# A nanobody against an HxlR-type helix-turn-helix protein

The starting design is a nanobody that sits across two helical stretches of its target, an HTH hxlR-type domain-containing protein from Bacteroidota.

Target sequence: MATRKSDTVSKQTILALRDAIELLSGKWKFCILNHLRTNGVMRFKDLQEHAKGISPKVLSKELQELEDNLLITRTVNSTKPITVSYSLTEHALESYPVLESLIEFGQKHRDKIKDK

Starting nanobody: QVQLVESGGGLVQVGGSLRLSCVVSGSVDKLLLLGWYRQAPGKRREMVADILRSGYAFYAGSVKGRFTISRDNAKKTSYLQMNNVKPEDTGVYYCRLLNKPVYWGQGTQVTVSS

Co-folded model of the target and the binder:
Amino acid sequence: MATRKSDTVSKQTILALRDAIELLSGKWKFCILNHLRTNGVMRFKDLQEHAKGISPKVLSKELQELEDNLLITRTVNSTKPITVSYSLTEHALESYPVLESLIEFGQKHRDKIKDK
Amino acid sequence: QVQLVESGGGLVQVGGSLRLSCVVSGSVDKLLLLGWYRQAPGKRREMVADILRSGYAFYAGSVKGRFTISRDNAKKTSYLQMNNVKPEDTGVYYCRLLNKPVYWGQGTQVTVSS
């Protein structure tokens, strides 16, 4: 009875792919992350204005998920009134090569479909 | 205090090359995303290139294949190698650090003469 490395690696590879897809999927996560990359630190209302059409409830849910997955940091500021700001983590920045590749393929796909 | 100091700007002939440098100093624990942005007179500042701590680089379409960004994490320095420059590359080049707040350098002028 011997455990083969190829079997173990294949299972771990499939789980890693599924985790990445789940983490990066959805209508709003890429939009939010990209605005934070461009603007640095942003408040809730700033994100809502940039992510046109998002409700406060959906934005709050998306931000909570991003925070839980260590993609953003939430900061409570000592302003009057108190404000909350969001910023990227290094973990989020490491996902950008993946996002750029997805965009590139999506653009090629759109071009291919338009030509048919 | 975090400071970004650009150097290497100047006059360059069309088709020539120029290398920009940006040294980051001050109390910052990690240099997460380093980049170069540029601004021509009367235009908005635009991204030219970004580079992650890992060395993975991103480029604007207008400079892809001609410009190369690199970084030396030990020296807290980023470099922009500009090859085969065009008149439209003329502008003020700003070093950018994304590290919770965004930090900007003072800019260095690059002028491409025909």
């Amino acid at each position: 009875m011997a455990t083969r490395k190829s079997d173990t690696v294949s299972k771990q590879t499939i789980l890693a792919l599924r985790d990445a897809i789940e983490l990066l999927s959805g209508k709003w996560k890429f939009c939010i992350l990209n605005h934070l990359r461009t603007n640095g630190v942003m408040r809730f209302k700033d994100l809502q204005e940039h992510a046109k059409g998002i409700s406060p409830k959906v934005l709050s849910k998306e931000l909570q998920e991003l925070e839980d997955n260590l993609l953003i940091t939430r900061t409570v500021n000592s302003t009057k009134p108190i404000t909350v700001s969001y910023s990227l983590t290094e973990h989020a920045l490491e996902s950008y090569p993946v996002l750029e590749s997805l965009i590139e393929f999506g653009q090629k796909h759109r071009d291919k479909i338009k030509d048919k | 205090q975090v400071q970004l100091v650009e150097s290497g700007g100047g006059l360059v002939q069309v088709g020539g090359s120029l290398r920009l440098s940006c040294v980051v100093s001050g109390s910052v624990d990690k240099l997460l995303l380093l980049g170069w942005y540029r601004q021509a007179p009367g235009k908005r500042r635009e991204m030219v290139a970004d580079i992650l701590r890992s060395g993975y680089a991103f480029y604007a379409g207008s400079v892809k294949g001609r410009f190369t960004i690199s970084r030396d994490n030990a020296k807290k320095t980023s470099y922009l190698q500009m090859n085969n420059v065009k008149p439209e590359d003329t502008g003020v080049y700003y070093c950018r650090l994304l590290n919770k707040p965004v930090y900007w350098g003072q800019g260095t002028q690059v002028t491409v003469s025909s």

Residues are numbered sequentially along each chain, not by an antibody scheme. All structures and outcomes here are computed predictions, and none has been tested experimentally.

From CDR1, Lys30 forms a salt bridge with target Glu90, Leu32 lies against Glu90 and Leu93, and Leu33 spans Arg37 and Leu93. From CDR2, Arg53 also pairs with Glu90, while Leu52, Tyr56 and Phe58 cover the target's Leu93, Tyr96, Pro97 and Glu100. From CDR3, Arg96 hydrogen-bonds to the backbone of target Arg37 and Thr38, Leu98 rests on Arg37, and Lys100 meets Ser87.

Substitutions are made in the nanobody. Each variant is built from, and compared with, the best design so far, called the parent sequence.

## CDR1 and CDR3 around target Glu90 and Arg37

K30H scores about the same as the parent sequence, which is kept. The salt bridge to target Glu90 disappears, and the shorter, mostly neutral histidine finds no steady partner. This charge pair therefore seems dispensable.

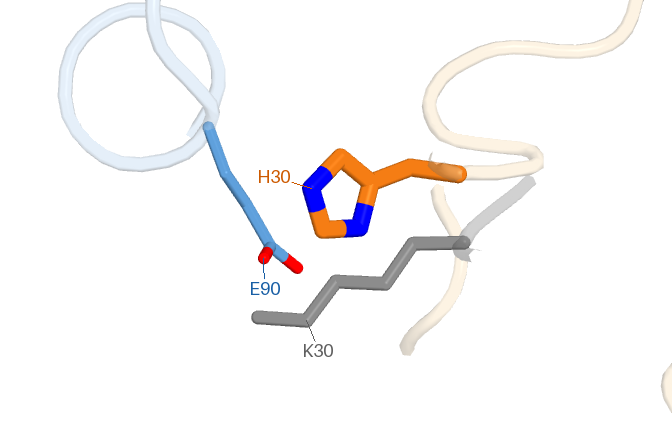
K30H beside target Glu90, with the old side chain in gray, the new one in orange and target residues in blue. Throughout, dashed lines are the polar contacts of just the one model drawn; a bond that most other predictions lack is treated as absent in the text.

With L98V and K100P together, the modelled interface deteriorates. The contacts of Leu98 with target Arg37 and of Lys100 with Ser87 give way to a complex with no reliable placement. Valine shortens one side chain and proline constrains the backbone, but this pair cannot separate the two effects.

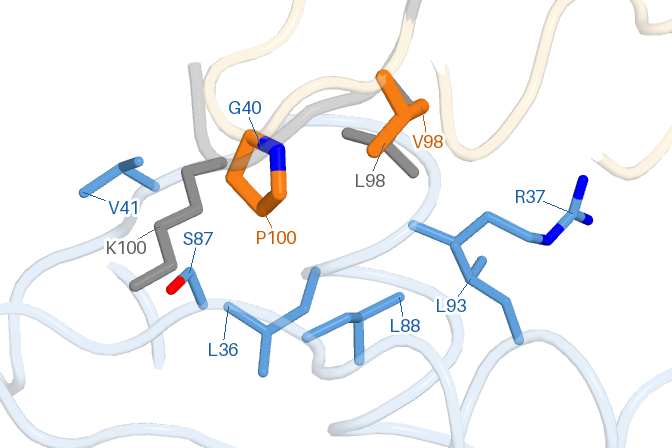
L98V and K100P among target residues including Arg37, Val41 and Ser87.

The variant carrying L33Q and V102F scores below the parent sequence. Leu33 had lain between target Arg37 and Leu93, with Val102 only grazing Asn39 and Gly40; now the nanobody's position is uncertain. A polar amide on a hydrophobic patch could be responsible, as could a bulky ring beside the target's loop.

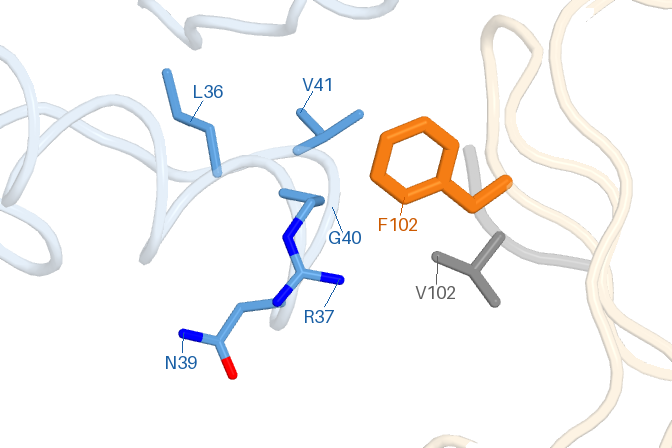
V102F near target Arg37, Asn39, Gly40 and Val41.

L98V on its own also scores lower, again without a trustworthy pose. Leucine probably reaches the aliphatic part of target Arg37 in a way that the shorter, β-branched valine cannot. This substitution could by itself account for the earlier result with K100P.

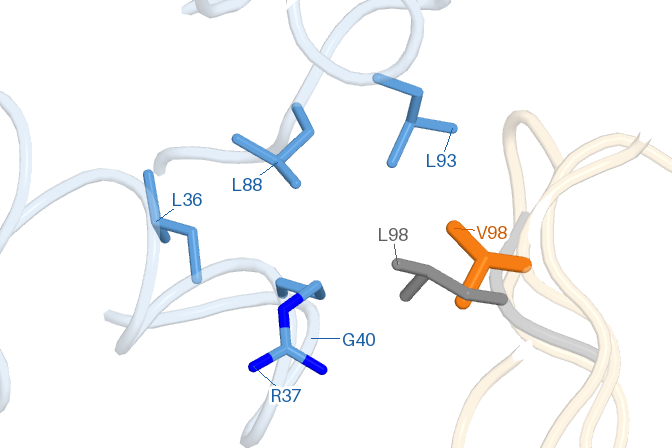
L98V near target Leu36, Arg37 and Leu93.

## CDR1 and CDR2 over target Leu93

Combining L32Y with R53A makes the modelled interface deteriorate. The parent sequence has Leu32 on target Glu90 and Leu93, and Arg53 paired with Glu90, whereas the variant has no dependable pose. Alanine cannot form that salt bridge, although the tyrosine may also contribute.

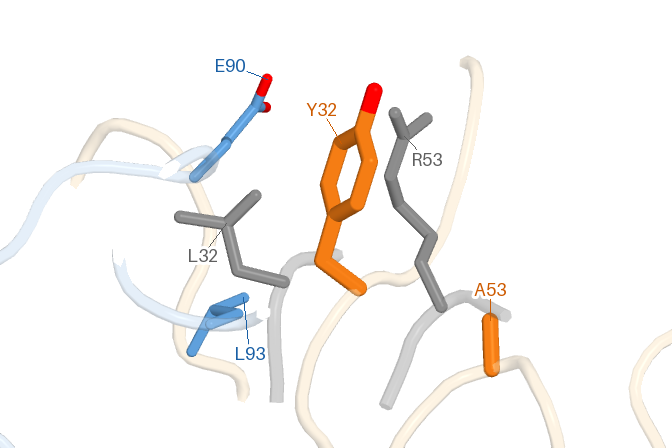
L32Y and R53A with target Glu90 and Leu93.

L32I with L52E likewise falls below the parent sequence, and its placement is unresolved. Both leucines had touched target Leu93, with Leu52 also covering Pro97. A carboxylate is plausibly costly on this nonpolar patch flanked by glutamates, but isoleucine's different shape is not tested separately.

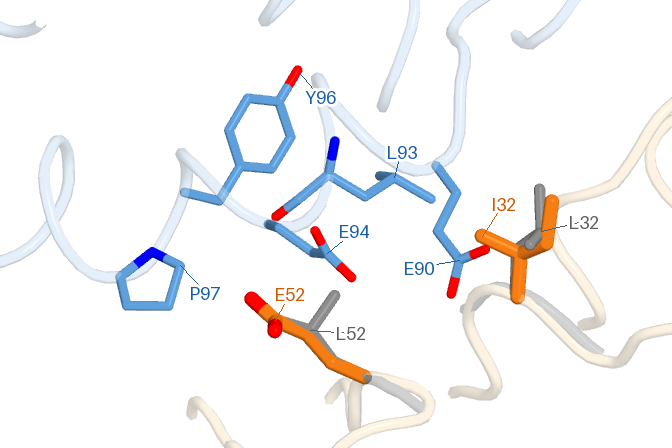
L32I and L52E laid onto the earlier design's pose, near target Glu90, Leu93 and Pro97.

L32W improves the modelled interface and becomes the parent sequence. Tryptophan keeps leucine's contacts with target Glu90 and Leu93, extends to Thr89 and hydrogen-bonds to Glu90. Its broad ring, with an NH donor, seems suited to this partly polar surface. Elsewhere, the nanobody's Leu33 and Asp50 now reach target Tyr96, Asp50 with a hydrogen bond. The Lys30 salt bridge is lost, consistent with its being dispensable.

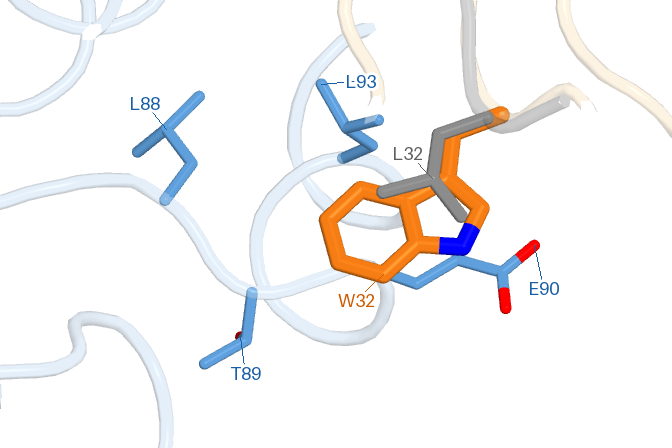
L32W against target Thr89, Glu90 and Leu93.

W32Y together with L33A scores below this new parent sequence. The nanobody adopts a different pose, in which Tyr32 touches only target Glu90. Ala33 makes a backbone hydrogen bond to Glu90 but loses leucine's packing on Arg37, Leu93 and Tyr96. Shrinking both neighbours probably removes too much of the surface that holds CDR1 in place.

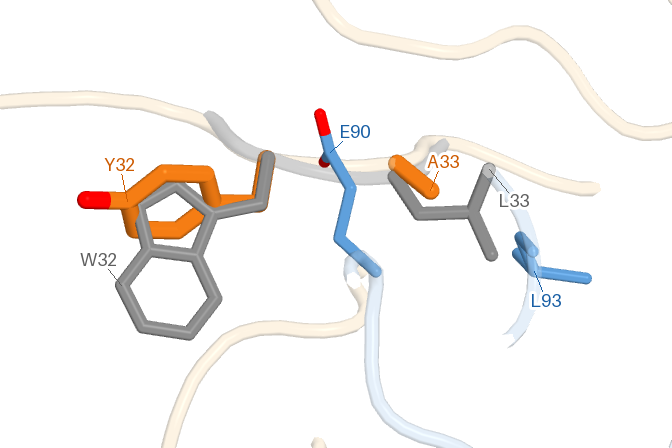
W32Y and L33A near target Glu90 and Leu93, with the old binder laid onto the new pose.

## Across the interface, from target Val41 to Pro97

Y56W with P101E scores far above the parent sequence, and both substitutions are carried forward. Trp56 lies on target Pro97, as tyrosine did. Glu101 packs against target Val41, which proline hardly reached, and the nanobody's Arg96 gains packing on Thr38. A wider ring on Pro97 and a more flexible CDR3 are both plausible benefits, but these modest contact changes do not explain so large a gain, and neither substitution can be credited alone.

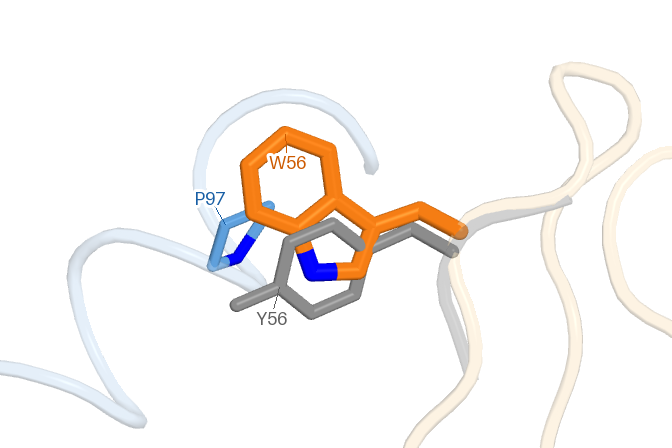
Y56W beside target Pro97.

Reverting with W32L makes the modelled interface deteriorate. Leucine still covers target Glu90 and Leu93 but misses Thr89. In CDR3, Arg96 loses its packing on Thr38, while Lys100 gains a backbone-to-backbone hydrogen bond with target Val41. Tryptophan is thus preferred over leucine in two backgrounds, probably for its larger footprint.

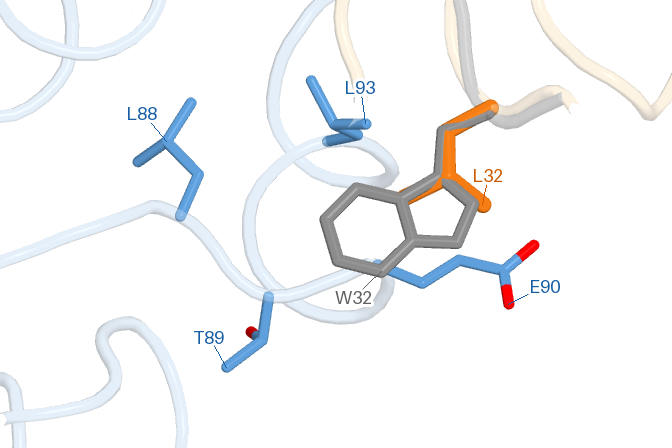
W32L near target Thr89, Glu90 and Leu93.

K100G leaves the outcome essentially unchanged and is not adopted here. Lysine's packing on target Ser87 is replaced by faint contact with Gly40, Val41, Ser87 and Leu88, while the nanobody's Val102 settles onto Gly40. Either the lysine contributes little or the new contact offsets its loss.

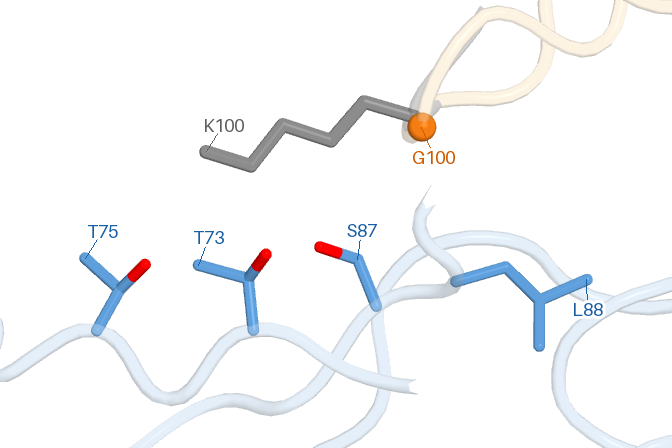
K100G near target Ser87 and Leu88.

The pair L52I and R53H scores lower than the parent sequence. Ile52 gives up leucine's packing on target Leu93 and Pro97 and only brushes the helix. His53 scarcely reaches Glu90, and the nanobody's Lys30 takes over the salt bridge without rescuing the variant. Reduced reach at either position could explain the decline.

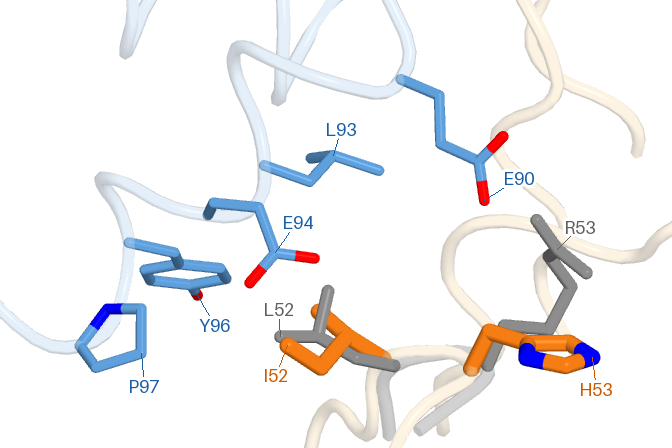
L52I and R53H along the target helix bearing Glu90, Leu93 and Pro97.

With F58P and K100G, the modelled interface improves, and both enter the parent sequence. Pro58 keeps phenylalanine's contacts with target Tyr96 and Glu100 but leaves Pro97, while Trp56 spreads onto Tyr96 and Glu100. Gly100 again makes only faint contact, and Val102 again packs on target Gly40. Since K100G alone made no clear difference, the gain probably comes from F58P or from the combination. The compact proline may give the neighbouring tryptophan room to lie along the helix.

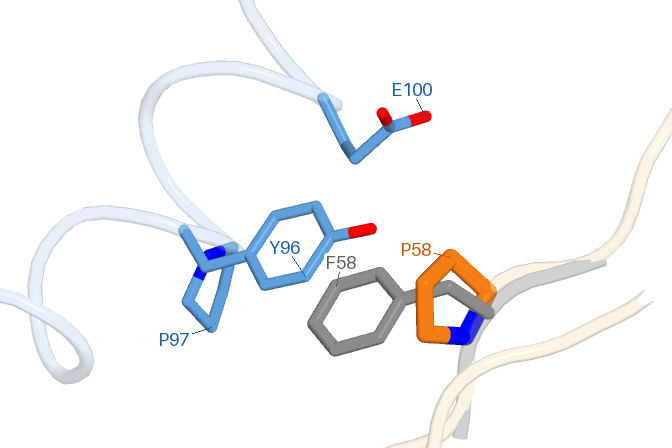
F58P with target Tyr96, Pro97 and Glu100.

## The target's Gly40 loop and Thr89 edge

V102G scores below the parent sequence. Without a side chain, position 102 only skims target Gly40. Packing is also lost between Leu52 and target Pro97, and between Arg96 and target Thr38. Valine may therefore help seat the nanobody beyond its own small contact.

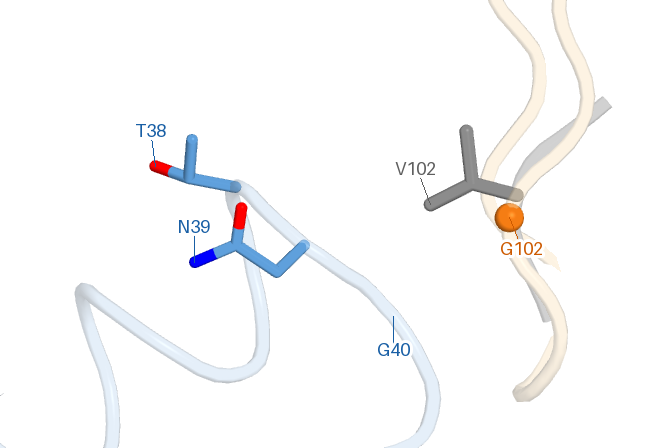
V102G near target Thr38, Asn39 and Gly40.

The modelled interface also deteriorates with W32H and V102S. Histidine retains target Glu90 but loses Thr89 and Leu93, and serine makes only glancing contact with Asn39 and Gly40. Pro58 comes away from target Glu100, and Arg96 stops packing on Thr38. Both replacements are smaller and more polar, so either could be responsible.

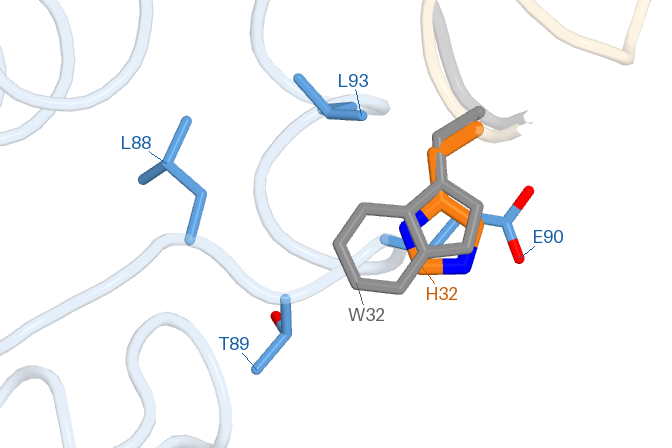
W32H near target Thr89, Glu90 and Leu93.

W32R combined with E101I scores lower as well, so the parent sequence stands. Arg32 packs on target Glu90 and Leu93 and hydrogen-bonds to the Leu88 backbone, but misses Thr89. Ile101 touches target Val41 as glutamate did, while Val102 loses its packing on Gly40. The new hydrogen bond apparently does not compensate, though the cost cannot be assigned to one substitution.

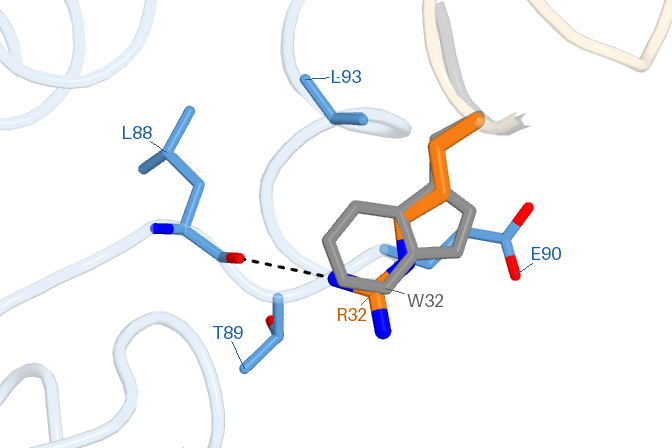
W32R near target Leu88, Thr89, Glu90 and Leu93.

## What this target wants from a binder

The best design carries L32W, Y56W, F58P, K100G and P101E. It scores far above the starting design, and its interface is predicted with confidence.

Final nanobody: QVQLVESGGGLVQVGGSLRLSCVVSGSVDKLWLLGWYRQAPGKRREMVADILRSGWAPYAGSVKGRFTISRDNAKKTSYLQMNNVKPEDTGVYYCRLLNGEVYWGQGTQVTVSS

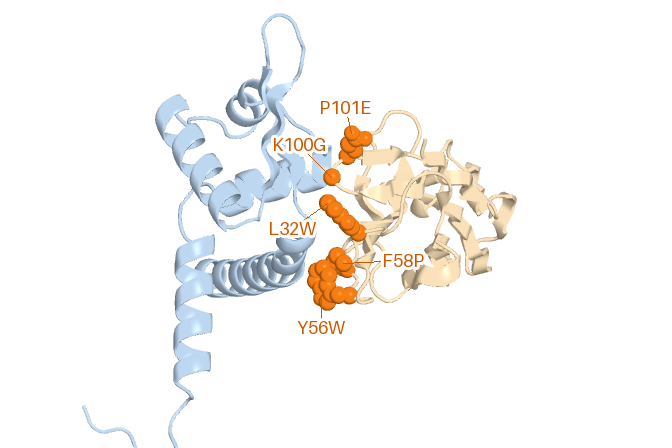
The whole final complex, with the target in pale blue, the nanobody in pale orange and side chains that differ from the start as orange spheres.

The predictions favor broad, mostly hydrophobic cover of the target surface from Thr89 to Glu100. The clearest preference is tryptophan at nanobody position 32, spanning Thr89, Glu90 and Leu93. Leu33 and Leu52 surround target Leu93, while Trp56 and a compact Pro58 cover Tyr96 and Glu100, with Trp56 also on Pro97. The polar partners are Arg53 for target Glu90 and Asp50 for target Tyr96. Support for these other positions comes from paired substitutions or from contacts alone.

In CDR3, the predictions favor leucine at 98 against target Arg37 and a modest nonpolar side chain, valine, at 102 against Gly40. Arg96, never varied, binds the target backbone at Arg37 and Thr38 in the model, and Glu101 rests on Val41. The lysines at 30 and 100 appear replaceable.

The changes to avoid are smaller side chains at 32, 98 and 102. Less certainly, the predictions also disfavor polar or shortened replacements for Leu33 and Leu52, and loss of the long, positive side chain at 53.